# Mutations at a nanobody interface with YjcQ

An aspartate on a short loop is the most distinctive residue of this site on YjcQ, a protein from Bacillota: three side chains of the starting nanobody converge on it. Every structure and binding effect described here is computed, not measured.

Target sequence: MKLISLSEKLLKYMVTEYKKTGKEVFTFEKIQNELPEIEEHFLNKSLFKLKSDGLIKIFEADNIAYTSTLLPQAIIHVEENTLLKKGYTAIKEIKSLLV

Starting nanobody: QVQLVETGGGLVQPGGSLRLSCTASGFTFSDFNMRWVRQAPGKGLEWLSGITDSGRVTTYADSVKGRFTISRDNAKNTLYLQMNSLQPDDTAVYFCAARKFFYDDGGYPTGLLEYWGQGTQVTVSS

Computed backbone of the complex, before any changes:
Amino acid sequence: MKLISLSEKLLKYMVTEYKKTGKEVFTFEKIQNELPEIEEHFLNKSLFKLKSDGLIKIFEADNIAYTSTLLPQAIIHVEENTLLKKGYTAIKEIKSLLV
Amino acid sequence: QVQLVETGGGLVQPGGSLRLSCTASGFTFSDFNMRWVRQAPGKGLEWLSGITDSGRVTTYADSVKGRFTISRDNAKNTLYLQMNSLQPDDTAVYFCAARKFFYDDGGYPTGLLEYWGQGTQVTVSS
């Protein structure tokens, strides 16, 4: 799985959990337990990519992301991407009816 | 009680290799993340490498990436550092350290346990 795809999957998981629970902080262990299909090495790299993109903060030691904190712009990022996908679907359906 | 003991240091020629061991006792080794740090003569501490409690994530300082390999054997309570292509600048006392973080229900860090070894001397000289 590519790092970009994994980072987007991870961000969607975190935003979804935040909306359910109100908790913005995720331990590495919690993420591993809930997404066991992600190898630890790629999880760590994906979290640092999300930090680099300005979407999370990380409590880190020895370049290991022990906890991650969602930033407000991460929630906006996921919501905007969802709206854009819904917009494209609606436009495609309208075009099908006219053409 | 709690003890970390480094072994495997010594004198080696430039370009040579050494394997350091760090043996733990008095605590549950598999619960702790581990790290290697060195101190060259007259210098401060330099972080070299880290490894998670499971051993599945490893990290390296740029100065040692590609030459040093961290690993652990939780069944033997032992941490390792394989050091290849050693140069005079690698001369230092090498320390292992064990770290365990604690978190509240919200996931925020609330505490830390950290244990240090006594160090082992590595000398790289012609």

With each chain numbered sequentially, that aspartate is target Asp62, met by binder Arg35, Trp47 and Thr59. The nanobody's CDR2 loop also reaches the target helix carrying Glu40, while CDR3 lies over neighboring strands. Each design is compared with the parent sequence, the best up to that point.

## 1. V57S+T59L

Predicted binding is much weaker with V57S+T59L. In the parent, binder Val57 rests against target Glu40 and Asn44, while binder Thr59 touches target Asn63 and hydrogen-bonds to the Asp62 backbone. The mutant cannot be placed reliably. Serine offers less nonpolar surface and leucine has no hydroxyl, so either mutation could be responsible.

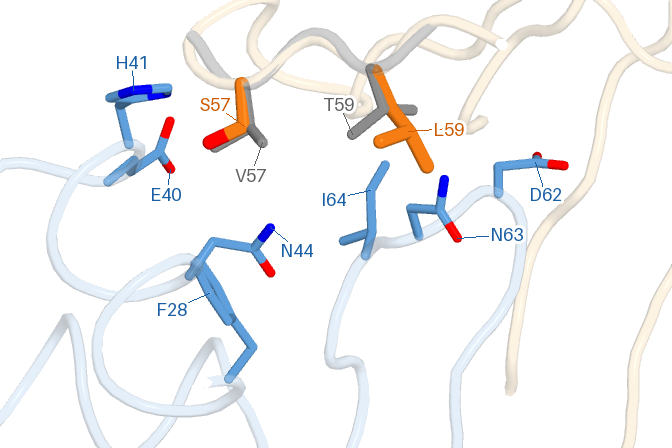
V57S+T59L is overlaid on the parent pose, with old side chains gray, new ones orange and target residues, including Glu40, Asn44 and Asp62, blue. The close-ups each come from a single predicted structure, whose polar contacts are dashed; the description keeps to bonds found in a majority of the models.

## 2. R56K+F101I

R56K+F101I scores far below the parent sequence. Binder Arg56 originally forms a salt bridge with target Glu40, and binder Phe101 nestles among target Phe59, Ala61 and Tyr66. Lysine keeps the charge, whereas isoleucine gives up a ring suited to this aromatic patch, but no dependable pose emerges and the two effects cannot be separated.

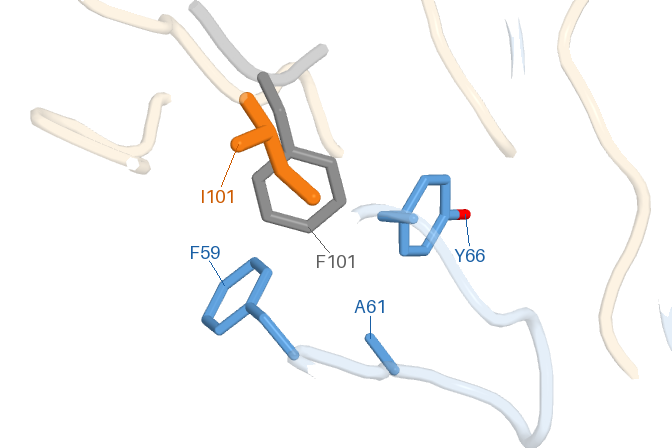
F101I is shown with target Phe59, Ala61 and Tyr66.

## 3. N33V+R56W

N33V+R56W is expected to reduce affinity sharply. Valine cannot reproduce the side-chain hydrogen bond from binder Asn33, in CDR1, to target Tyr66, and tryptophan has no charge to pair with target Glu40. Either loss, or the added bulk, may matter, although the mutant's binding mode is uncertain.

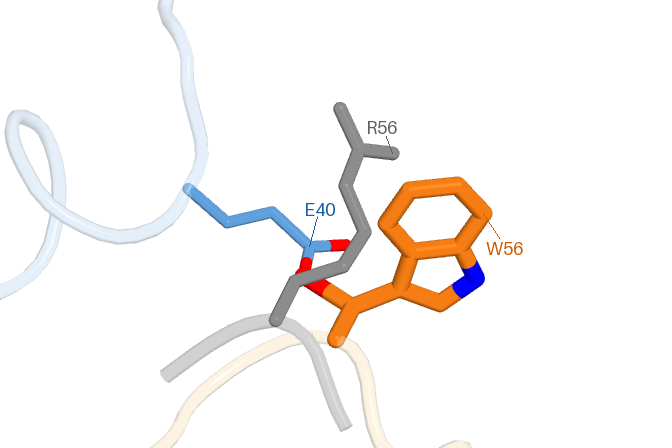
R56W is shown beside target Glu40.

## 4. G106Y

Predicted affinity decreases with G106Y. Glycine and tyrosine alike only graze target Val25 from this CDR3 position, so the ring gains no real packing. The contacts do not explain the decline.

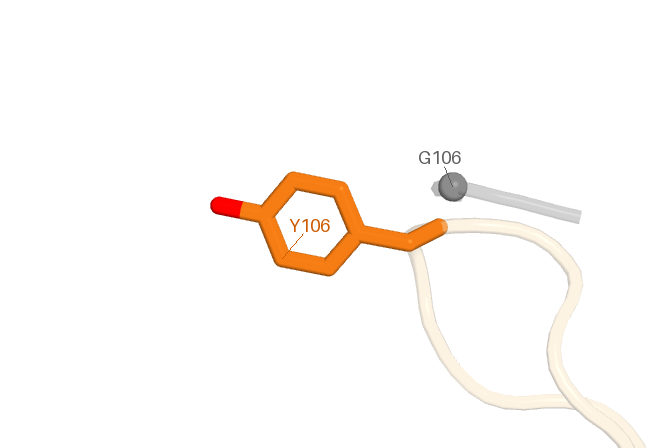
G106Y is shown with no target residue near enough to draw.

## 5. R99Y

R99Y is predicted to stabilize the complex and is carried forward. Binder Arg99, in CDR3, hardly reaches target Ala61 and Asp62. Tyrosine lies against both and against target Tyr66, forming hydrogen bonds to Asp62 and Tyr66. A rigid ring tipped with a hydroxyl appears to suit this spot better than a flexible cation, perhaps because binder Arg35 already pairs with the aspartate's charge.

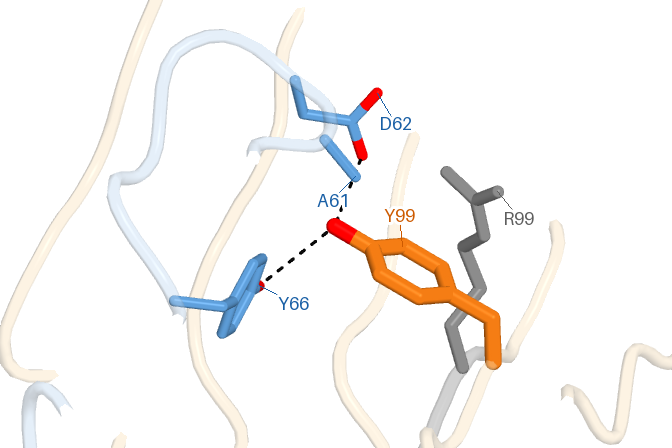
R99Y is shown with target Ala61, Asp62 and Tyr66.

## 6. G107D

G107D leaves predicted binding essentially unchanged and is not retained. Binder Gly107 skims target Val25 and Thr67, whereas aspartate sits against target Val25 and Thr27 and forms a salt bridge with Lys30. The cost of desolvating a carboxylate or losing glycine's flexibility may offset these gains.

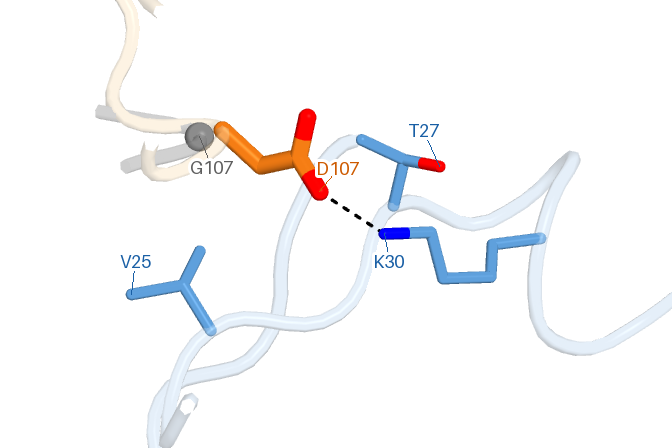
G107D is shown with target Val25, Thr27 and Lys30.

## 7. T59N+G106E

T59N+G106E scores below the parent sequence. Binder Asn59 keeps threonine's contacts and adds a hydrogen bond to the backbone of target Asn63. Binder Glu106 merely brushes target Lys23 and Val25, adding a charge without a salt bridge. No lost contact accounts for the result.

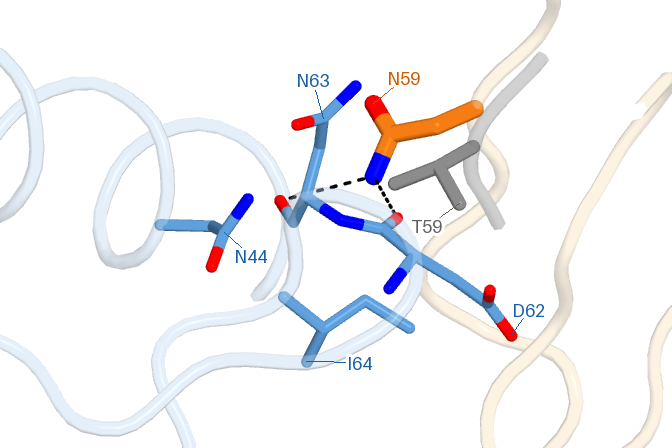
T59N is shown with target Asn44, Asp62, Asn63 and Ile64.

## 8. Y99V+G106A

Predicted affinity decreases steeply with Y99V+G106A. Binder Val99 makes no consistent target contact, forfeiting tyrosine's packing and hydrogen bonds, while binder Ala106 stays as marginal as glycine. A new contact between binder Val57 and target Ile64 does not compensate. Loss of the tyrosine is the likelier cause, though it is not tested alone.

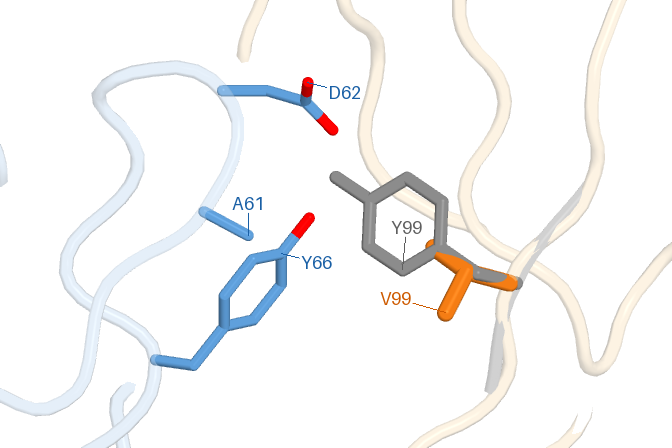
Y99V is shown with target Ala61, Asp62 and Tyr66.

## 9. R56Y

R56Y scores about level with the parent sequence, which keeps its arginine. Tyrosine still leans on target Glu40 but cannot form the salt bridge. This suggests that the charge at binder position 56 is dispensable in this parent, provided that the packing remains.

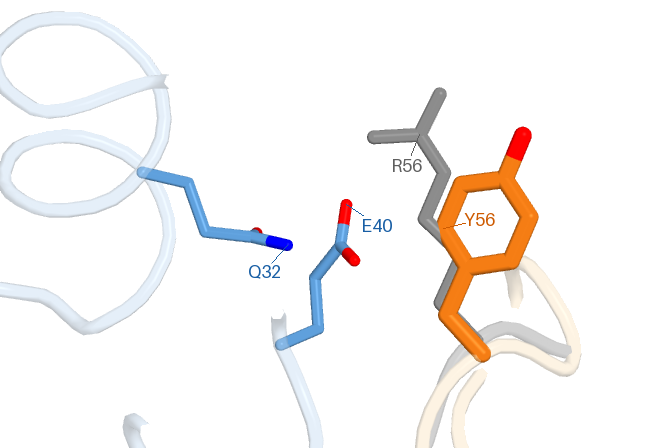
R56Y is shown with target Gln32 and Glu40.

## 10. N33R+F101P

N33R+F101P is predicted to destabilize the complex severely. Binder Arg33 trades the hydrogen bond to target Tyr66 for a salt bridge with target Glu29, a hydrogen bond to the Ala65 backbone and packing against Ile64. Binder Pro101 still touches target Tyr66 but loses Phe59 and Ala61.

Elsewhere, binder Ser54 gains a hydrogen bond to target Glu40, binder Val57 leaves target Phe28, and binder Tyr99 loses its hydrogen bond to target Tyr66. The new polar contacts seem unable to make up for a disrupted aromatic patch.

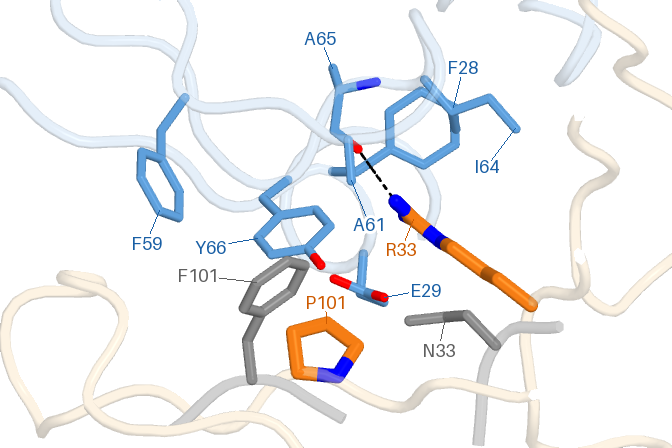
N33R+F101P is shown with target residues including Glu29, Phe59, Ile64 and Tyr66.

## 11. N33P+Y103N

With N33P+Y103N, predicted binding is far weaker. Binder Pro33 stays against target Tyr66 without asparagine's hydrogen bond and may also strain CDR1. Binder Tyr103 covers target Thr67 in the parent, but the smaller asparagine scarcely reaches that residue or target Thr27. Both losses plausibly contribute.

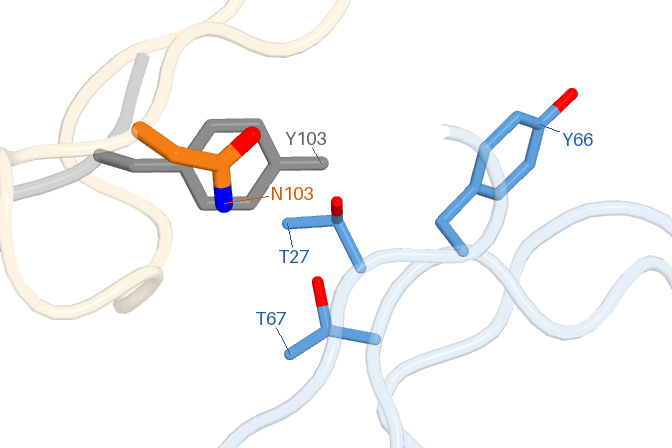
Y103N is shown with target Thr27, Tyr66 and Thr67.

## 12. R35I+Y108H

R35I+Y108H is expected to reduce affinity greatly, and the mutant has no trustworthy pose. Isoleucine cannot replace the salt bridge from binder Arg35 to target Asp62. Histidine may be too short to mimic binder Tyr108, which hydrogen-bonds to target Glu24 and lies against Val25. The share of each is unknown.

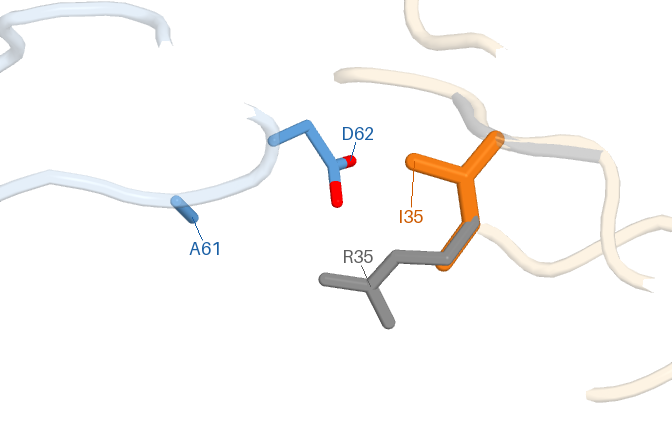
R35I is overlaid on the parent pose beside target Ala61 and Asp62.

## 13. T59N

On its own, T59N scores below the parent sequence, so it could account for the decline in design 7. Asparagine again hydrogen-bonds to the backbone of both target Asp62 and Asn63, and the contacts offer no explanation for the loss. The compact, branched threonine may simply fit this loop at lower cost.

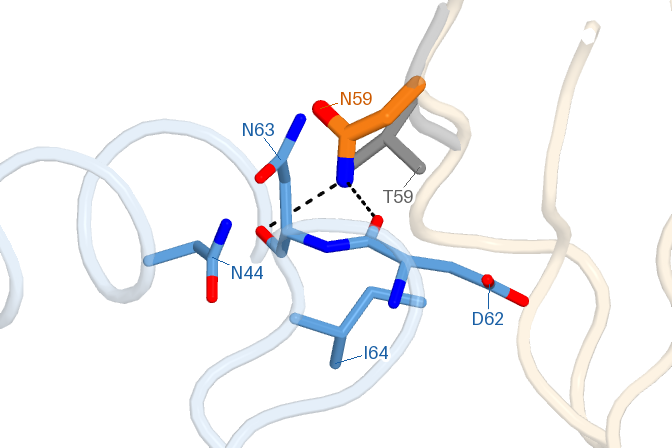
T59N is shown beside target Asp62 and Asn63, with Asn44 and Ile64 also drawn.

## 14. Y99N+P109N

Predicted affinity decreases markedly with Y99N+P109N, and the binding mode is unresolved. Asparagine is probably too small to span target Ala61, Asp62 and Tyr66 as binder Tyr99 does. Replacing binder Pro109 removes a ring that rests on target Phe59 and may stiffen CDR3.

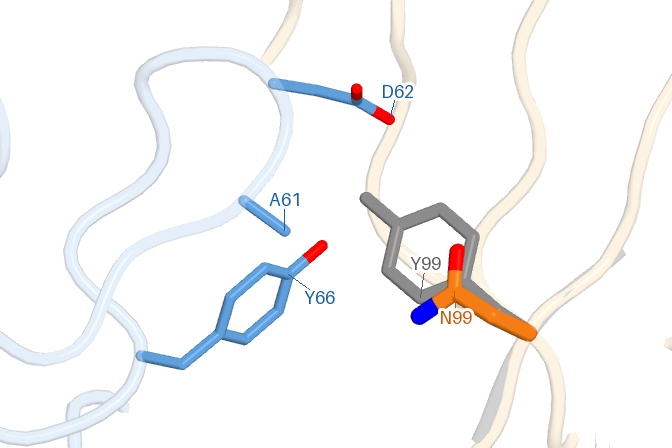
Y99N is overlaid on the parent pose with target Ala61, Asp62 and Tyr66.

## 15. V57L+G106Y

V57L+G106Y is expected to enhance affinity, and both mutations are carried forward. In the parent, binder Val57 touches target Phe28 and Glu40; the longer leucine also reaches target His41, Asn44 and Ile64. Binder Tyr106 now lies against target Lys23.

Because G106Y alone scores below its parent in design 4, fuller packing by leucine is the likelier source of the gain. However, the parents differ and V57L is not tested alone, so the tyrosine may contribute.

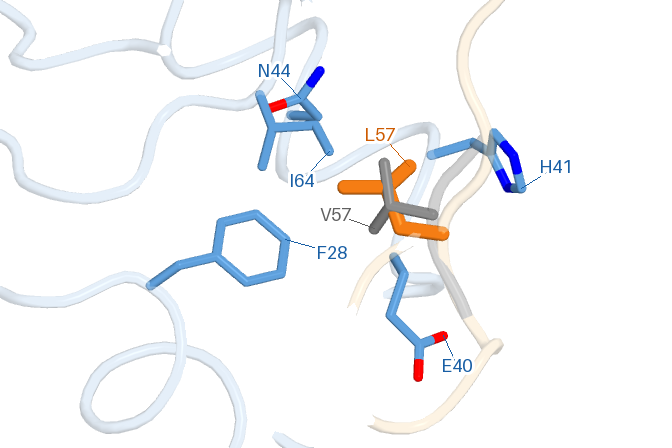
V57L is shown with target Phe28, Glu40, His41, Asn44 and Ile64.

## 16. T58A+T59P

T58A+T59P scores far below the parent sequence and yields no reliable pose. In the parent, the backbone of binder Thr58 hydrogen-bonds to target His41, and binder Thr59 to the backbone of target Asp62. Alanine could in principle keep a backbone bond, whereas proline lacks both a hydroxyl and an amide hydrogen and may distort this end of CDR2.

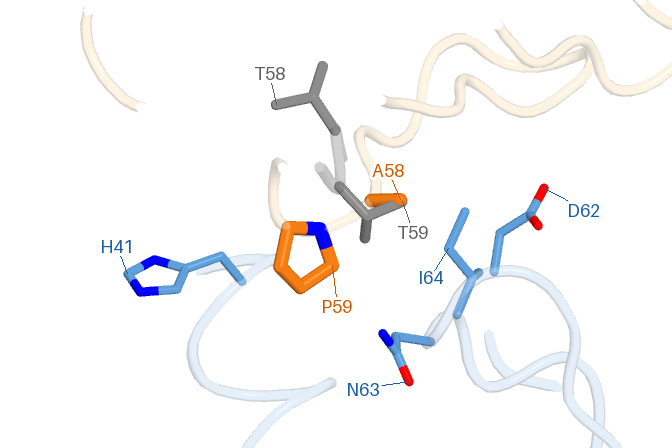
T58A+T59P is shown with target His41, Asp62, Asn63 and Ile64.

## Final design and interface preferences

The best sequence is design 15, which carries V57L+R99Y+G106Y. Its predicted binding is much stronger than that of the starting nanobody, and its interface is modelled with moderate confidence.

Final nanobody: QVQLVETGGGLVQPGGSLRLSCTASGFTFSDFNMRWVRQAPGKGLEWLSGITDSGRLTTYADSVKGRFTISRDNAKNTLYLQMNSLQPDDTAVYFCAAYKFFYDDYGYPTGLLEYWGQGTQVTVSS

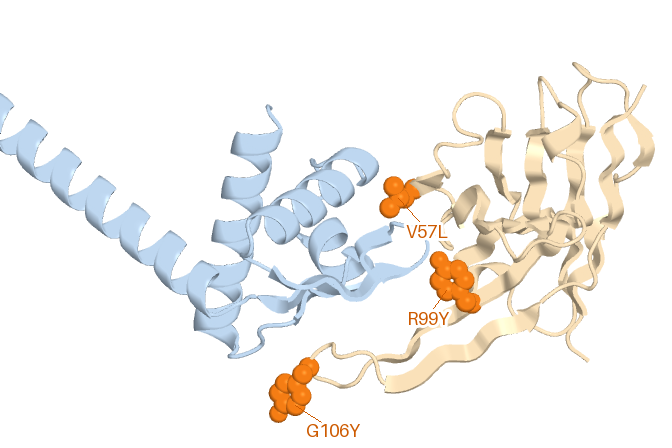
The final complex is shown with the target pale blue, the binder pale orange and the side chains of V57L+R99Y+G106Y as orange spheres.

The predictions favor a binder that surrounds target Asp62 and Tyr66 with both packing and hydrogen bonds. Tyrosine at binder position 99 has the clearest support. Beside it, binder Arg35, Trp47 and Thr59 hold the aspartate's loop, binder Asn33 hydrogen-bonds to target Tyr66, and binder Phe101 and Pro109 supply nonpolar rings against target Phe59. Leucine at binder position 57, reaching from the target helix to Ile64, is favored in combination with tyrosine at 106. Binder position 56 accepts arginine or tyrosine, and 107 glycine or aspartate.

The predictions disfavor asparagine at binder position 59 and, on the evidence of paired mutations, smaller side chains at 99, 101 or 103, loss of the charge at 35, and proline at 33, 59 or 101. Extra salt bridges or hydrogen bonds alone do not ensure stronger predicted binding; the favored changes add packing while preserving the polar contacts around target Asp62 and Tyr66.